Client: Which surface of DNA gyrase inhibitor 2, from Dickeya dadantii, does this nanobody cover?

Target: MTLRFDVAPPKKVHCLRVIGPYYQSVPDGFQKLMAWSQEQQLPWTETLAFYWDDPSETEQDQLRADVALVLPEGTAIGENTLGVREETVPGGLFAVLHTIVSNGEFAKAWNELYDLIAQNGYKPARGICFESYLCDGSSGNWEIEIWQSVDPNDGAQ

Starting nanobody: QLQLVESGGGLVQAGGSMRLSCAASRNIRDYIVGWHRQAPGKQRELVAKIIGDDTNYADSVKGRFTISRDNTKNTVYLQMNSLKVEDTAVYYCAADDGPRGREYWGQGTQVTVSS

Predicted structure:
């Protein structure tokens, strides 16, 4: 696994809100989003999942996430029966962990990211965090990037 | 705070059977729950996992071990049959509540398989 820090530009995404246990709601959301995109032959370049709640602090049935596609600029979108929203993700400084998630242990990977952020003199900023998927997970392993907006830690270097 | 407590370990003869239990302090139906083991001098490895009705096993235990769940007792089990000396390890129950979440670990229970 590899940690880096990037200053990223704003990113336009096409997202669908899901609510419920992340291990159920996120795959279900992607199934719908992918079917919708395939029906219209949309040429997506990235698949992302945004996580708005911490499962250790929010009840499973109330967890909020967005599943999302990134489309090339100028892509024509037809009938939006699914209610997909266009949103602009703010740019800024991110910690980015490139890793392989084995055995579906996503919490483990996120905790590794947060430990590395702290070790490098940063802290999670309020707002944006997401997963970017580099494969379809068919092998049982997920190659991903985990993106977390960060600020410098005031008292650490 | 989710707490996990393992029980059921001990000494068993090769070819024997043993059932491990992992009692959770609350409902863990929506978590990935797994049994991991760590043999002396080796890294901890996943043995079996369950989420909902889906189960998965390490190749080394397929056909011999069965993971199951009783949601009325908030308990996950590992039934271990046809035990081998190489199954000797400390067995840990772990739960993973997903992205941005936490891993929760039990204290471990020793399983010793004698020849």
């Amino acid at each position: 696994m590899t940690l880096r820090f990037d200053v990223a530009p704003p990113k336009k995404v096409h997202c669908l809100r899901v609510i419920g246990p992340y291990y159920q709601s996120v795959p279900d959301g992607f199934q719908k989003l992918m079917a919708w995109s395939q029906e219209q032959q949309l040429p997506w370049t990235e698949t992302l999942a945004f996580y708005w709640d911490d499962p250790s602090e929010t009840e499973q049935d109330q967890l909020r996430a967005d599943v999302a596609l990134v489309l090339p600029e100028g892509t024509a979108i037809g009938e939006n029966t699914l209610g997909v929203r266009e949103e602009t993700v703010p740019g800024g400084l991110f910690a980015v962990l490139h890793t392989i998630v084995s055995n579906g242990e996503f919490a483990k990977a996120w905790n590794e990211l947060y430990d590395l952020i702290a070790q490098n003199g940063y802290k999670p900023a309020r707002g944006i965090c997401f997963e970017s998927y580099l494969c379809d997970g068919s092998s049982g392993n997920w190659e991903i990037e985990i993106w977390q907006s960060v600020d410098p830690n005031d008292g650490a270097q | 705070q989710l707490q996990l407590v393992e029980s059921g370990g001990g000494l068993v003869q090769a070819g024997g059977s043993m059932r491990l239990s992992c009692a959770a302090s609350r409902n863990i139906r929506d978590y990935i729950v797994g049994w991991h083991r760590q043999a002396p001098g080796k890294q901890r490895e996943l043995v079996a996992k369950i989420i909902g009705d889906d189960t998965n096993y390490a190749d080394s235990v397929k056909g011999r071990f069965t993971i199951s769940r009783d949601n009325t007792k908030n308990t996950v089990y590992l039934q271990m049959n046809s035990l081998k000396v190489e199954d000797t390890a400390v067995y840990y129950c772990a739960a993973d509540d997903g992205p941005r979440g936490r891993e929760y670990w039990g204290q471990g229970t020793q399983v010793t398989v004698s020849s």

Consultant: It covers aromatic side chains, including target Y22, Y23, Y51, F106 and W110, and the polar loops around target P55 and E105. The binder's CDR3 sets P99 and R100 among the aromatics, while CDR1 and CDR2 meet target Y23. Numbering is sequential along each chain, with no antibody scheme. All structures and binding changes here come from computation, not measurement.

Client: With the starting design as the reference, what does I32L+I51L do?

Consultant: Predicted affinity is much higher, and this variant becomes the reference. In CDR1, binder L32 keeps the isoleucine's contacts with target Y23 and G104 and adds E105. In CDR2, position 51 still rests against target Y23. Leucine's different branching may fit better, but this variant cannot separate the edits.

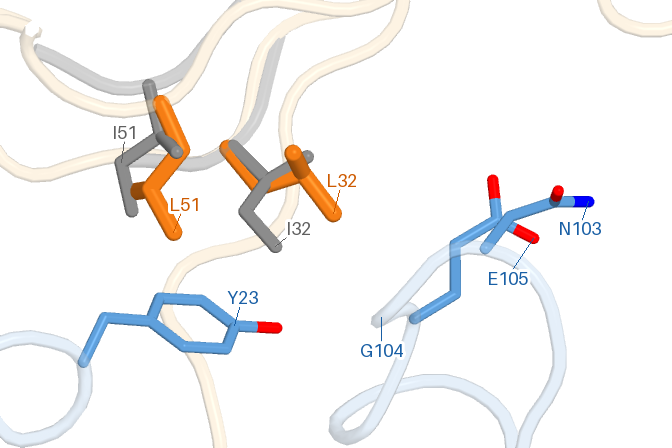
I32L+I51L beside target Y23, G104 and E105, with old side chains gray, new ones orange and target residues blue. In every panel, a dashed line is a polar contact in that particular model; a bond that most other predictions lack is treated as absent in the text.

Client: What about R102K?

Consultant: Predicted affinity is about the same, so the reference stays. This CDR3 position trades a salt bridge to target D54 for contact with target S56, suggesting that the bridge is dispensable.

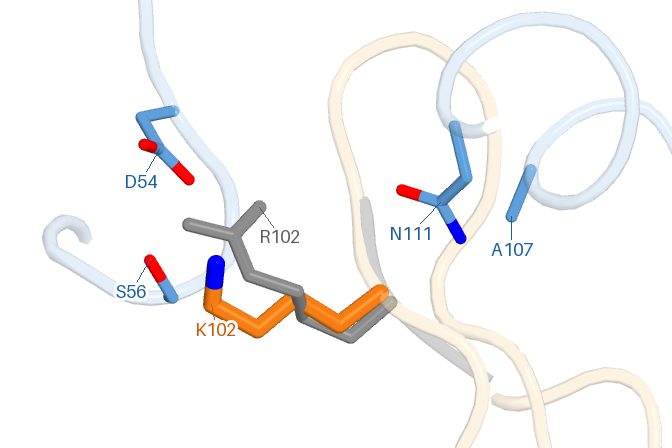
R102K near target D54, S56 and N111.

Client: And D97L+G101F?

Consultant: The pair leaves predicted affinity essentially unchanged and is not kept. In CDR3, binder L97 retains target P55 and reaches Q60. Binder F101 lies against target P55 and S56, preserving its backbone hydrogen bond to target N111. Losses elsewhere, including binder L32's contact with target E105, may offset the added packing.

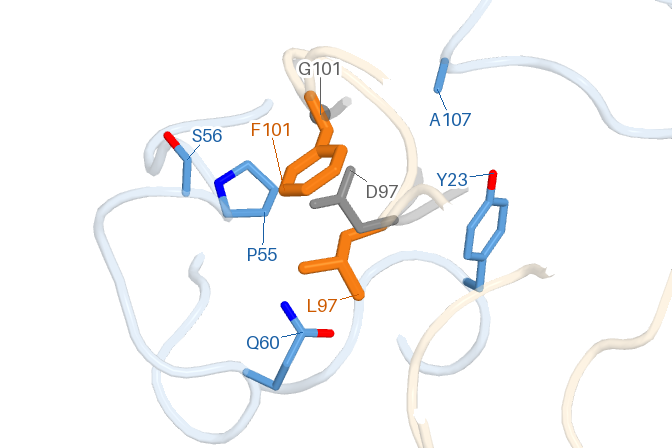
D97L+G101F beside target P55, S56 and Q60.

Client: How does L32I+R102K fare?

Consultant: It gives much lower predicted affinity and is dropped. Binder K102 again exchanges target D54 for S56, which made little difference alone, so the return to isoleucine is the likely cause. Binder I32 still touches target Y23, G104 and E105, so the contacts do not explain the loss.

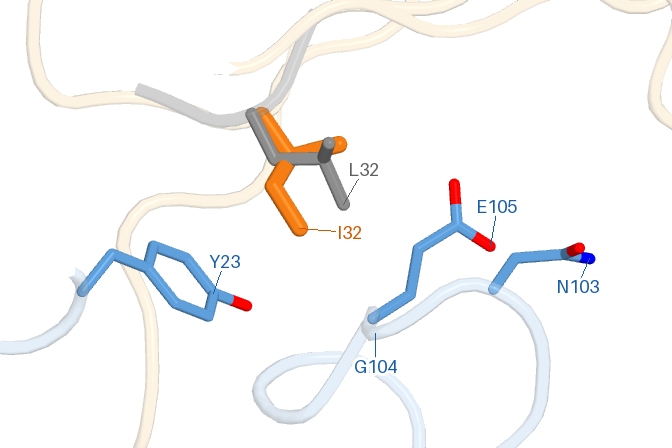
L32I beside target Y23, G104 and E105.

Client: What happens with P99L?

Consultant: Predicted affinity is far lower, and proline stays. Binder P99 nestles against target Y22, Y51, F106, W110 and E131. With leucine, the nanobody docks differently, and that residue meets target W52, E87 and V89. Proline's compact ring probably suits the aromatic pocket while also shaping CDR3.

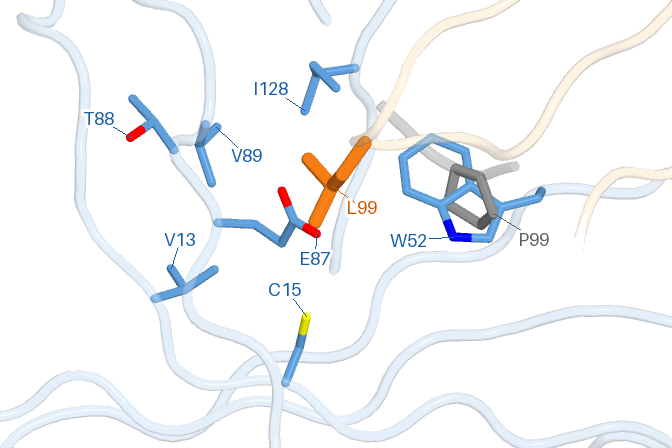
P99L near target W52, E87 and V89, with the reference binder superimposed on the variant.

Client: And D97L alone?

Consultant: Predicted affinity is higher, making this the new reference. The aspartate touches target P55, while leucine touches both P55 and S56. Removing a negative charge near target D53 and D54 may help. The result also suggests that G101F cancels this benefit in the earlier pair.

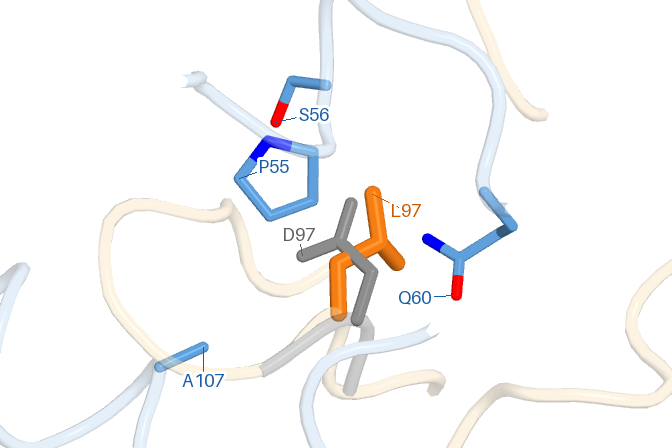
D97L beside target P55, S56 and Q60.

Client: What does L51Q+G98V do?

Consultant: This variant has much lower predicted affinity and is set aside. In the reference, binder L51 leans on target Y23, and binder G98 just grazes target Y23, F106 and A107. The variant cannot be placed reliably, so its contacts are unknown. Glutamine may suit the tyrosine poorly, or valine may crowd CDR3.

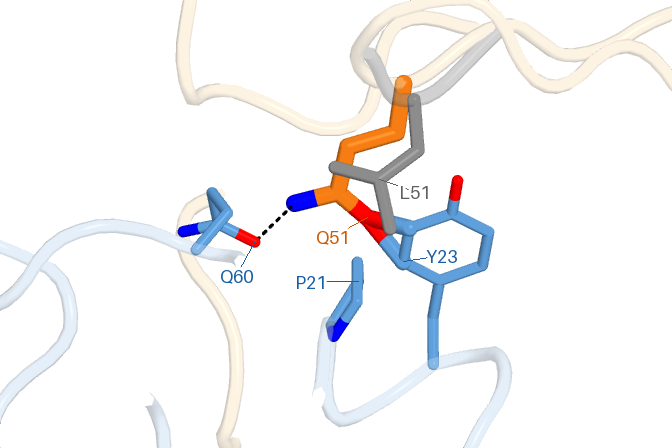
L51Q near target P21, Y23 and Q60, with the reference binder superimposed on the variant.

Client: How about P99L+E103D?

Consultant: Predicted affinity is far lower, so the reference holds. The edits replace the proline in the aromatic pocket and shorten binder E103, a CDR3 residue against target K108 and near the like-charged target E105. No dependable binding arrangement emerges. Since P99L alone is so costly, this says little about E103D.

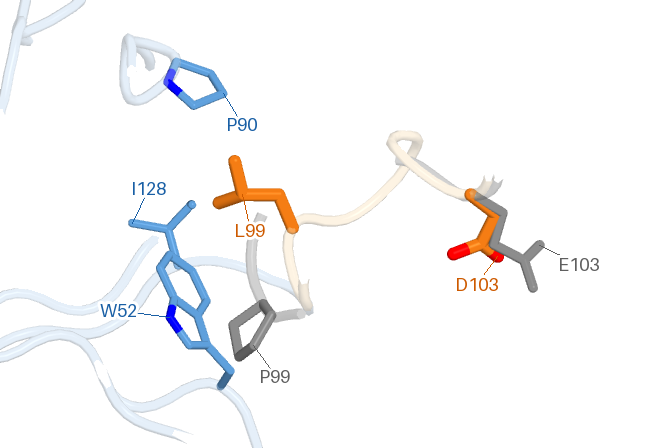
P99L+E103D with target W52, P90 and I128, the reference binder overlaid on the variant.

Client: What does R102K do on this reference?

Consultant: Again predicted affinity hardly moves, and arginine stays. Here binder R102 touches target S56 and hydrogen-bonds to it through its own backbone, whereas lysine only brushes target N111. Those S56 contacts appear to matter little.

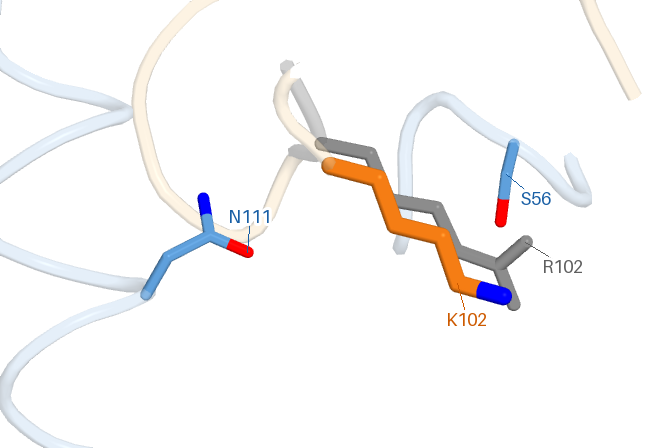
R102K near target S56 and N111.

Client: And L97P+E103L?

Consultant: Together they give higher predicted affinity, and both enter the reference. Binder P97 keeps target P55, gives up S56 and gains a backbone hydrogen bond to target Q60. Binder L103 still lies against target K108 and adds a backbone hydrogen bond to target N111. Proline may steady the loop, and leucine removes a likely repulsion from target E105, but neither can be credited separately.

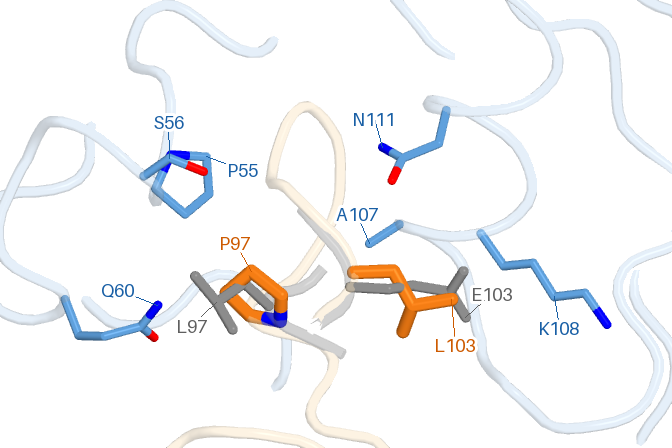
L97P+E103L beside target P55, Q60, K108 and N111.

Client: What comes of L103T?

Consultant: There is no real change in predicted affinity, so leucine stays. Threonine loses the contact with target K108 but keeps the backbone bond to target N111. A large hydrophobic side chain therefore seems unnecessary here.

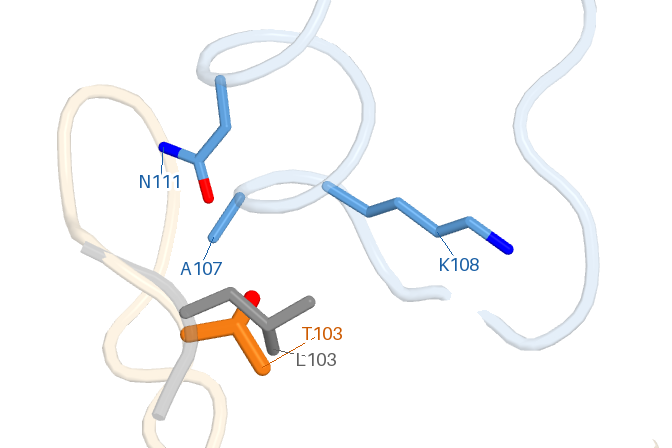
L103T beside target A107, K108 and N111.

Client: How does K49H+P99L fare?

Consultant: Much lower predicted affinity rules it out. In the reference, binder K49 in CDR2 hydrogen-bonds to the backbone of target N103, and binder P99 occupies the aromatic pocket. The variant's placement is too uncertain to assign contacts. P99L could account for the loss, leaving the effect of K49H unknown.

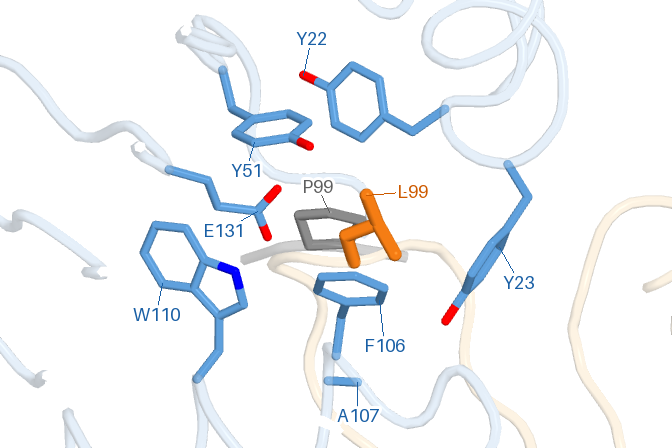
P99L with target Y22, Y23, Y51, F106 and W110.

Client: What about D30Y+G101D?

Consultant: Predicted affinity comes out far lower, and neither edit is kept. Binder D30 in CDR1 touches target P21 and Q60, close to the like-charged D61, while the backbone of binder G101 bonds to target N111. The variant has no trustworthy docked structure. The new aspartate might be repelled by target D54, or the tyrosine might be too bulky.

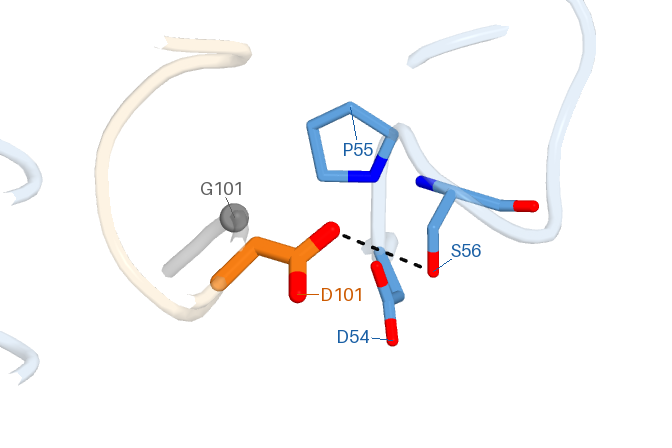
G101D near target D54, P55 and S56.

Client: And G101S?

Consultant: Predicted affinity is slightly lower, so glycine stays. Serine touches target P55, but binder positions 101 and 103 both lose their backbone hydrogen bonds to target N111. A small shift in the loop may cost more than the new contact supplies.

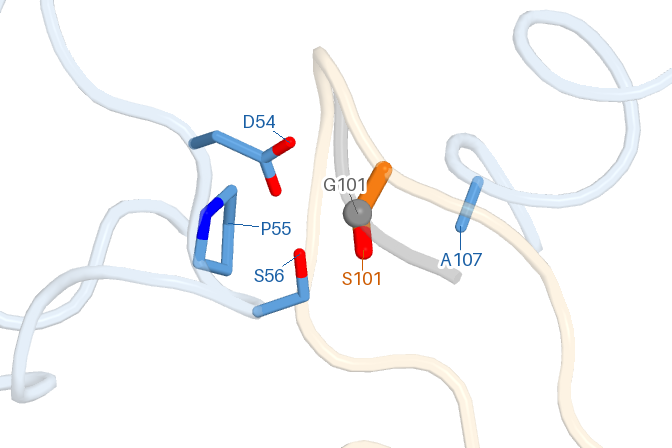
G101S near target D54, P55 and S56.

Client: What does P97S+R102K do?

Consultant: It leaves predicted affinity about level, and the reference stands. Binder S97 loses contact with target P55 but retains the backbone bond to target Q60. Binder K102 touches target S56 in place of hydrogen-bonding to it. Proline's ring thus seems optional at binder position 97.

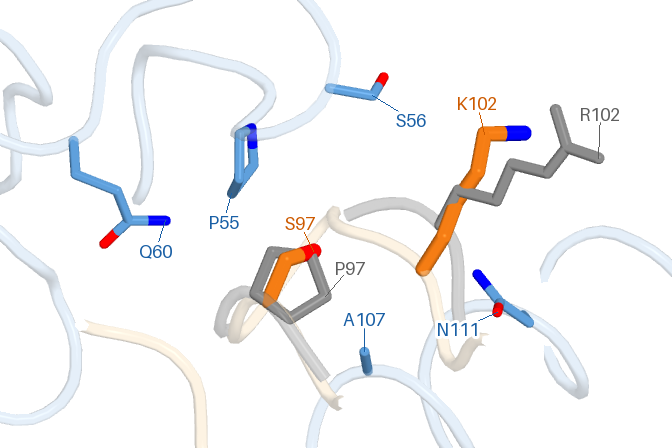
P97S+R102K beside target P55, S56 and Q60.

Client: How about G101Y+Y104H?

Consultant: Predicted affinity is much the same, and the pair is not adopted. Binder Y101 adds contact with target P55 and S56 while keeping the backbone bond to target N111. Binder Y104, in CDR3, only skims target S56, and histidine finds no consistent partner. Lost hydrogen bonds from binder D96 to target F106 and binder P97 to target Q60 may balance the gains.

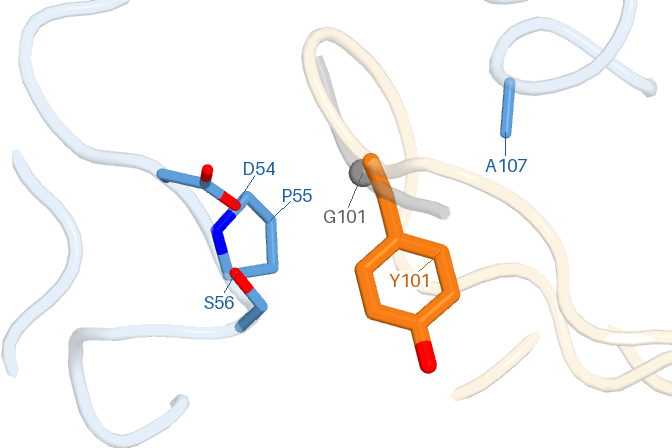
G101Y near target D54, P55 and S56.

Client: Which design is best overall?

Consultant: The one carrying I32L+I51L+D97P+E103L. Its predicted affinity is much higher than the starting design's, and its interface is modelled with confidence.

Final nanobody: QLQLVESGGGLVQAGGSMRLSCAASRNIRDYLVGWHRQAPGKQRELVAKILGDDTNYADSVKGRFTISRDNTKNTVYLQMNSLKVEDTAVYYCAADPGPRGRLYWGQGTQVTVSS

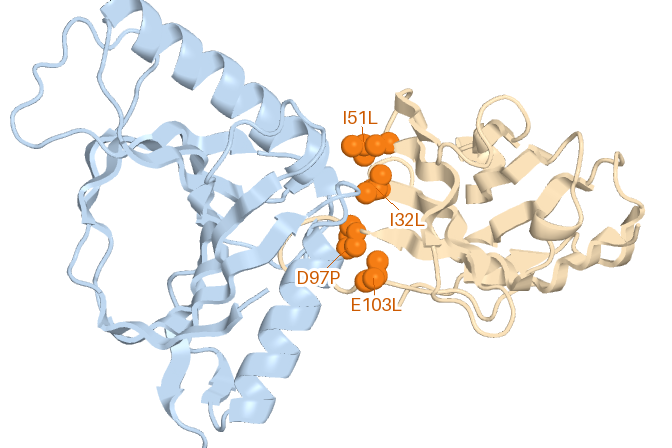
The whole final complex, with the target pale blue, the binder pale orange and side chains that differ from the start as orange spheres.

Client: So what does this target want from a binder?

Consultant: The predictions favor proline at binder position 99, within the target's aromatic pocket, and leucine over isoleucine at binder position 32, against target Y23, G104 and E105. The modelled interface also rests on binder L51 against target Y23, binder D96 bonding to target Y23 and the F106 and A107 backbone, and binder R100 and K49 bonding to the target backbone. None of those is edited alone, so their importance is inferred from contacts.

At binder positions 97 and 103, the predictions favor uncharged residues over the starting acids, plausibly because the neighboring target loops are acidic. Proline or serine serves at 97, and leucine or threonine at 103. Binder position 102 accepts arginine or lysine. Glycine suffices at 101, where variants with aromatics keep the backbone bond to target N111 but bring no net gain.

They argue against P99L, a return to isoleucine at 32 and, mildly, G101S. L51Q+G98V and D30Y+G101D are disfavored as pairs, with the responsible edits unresolved.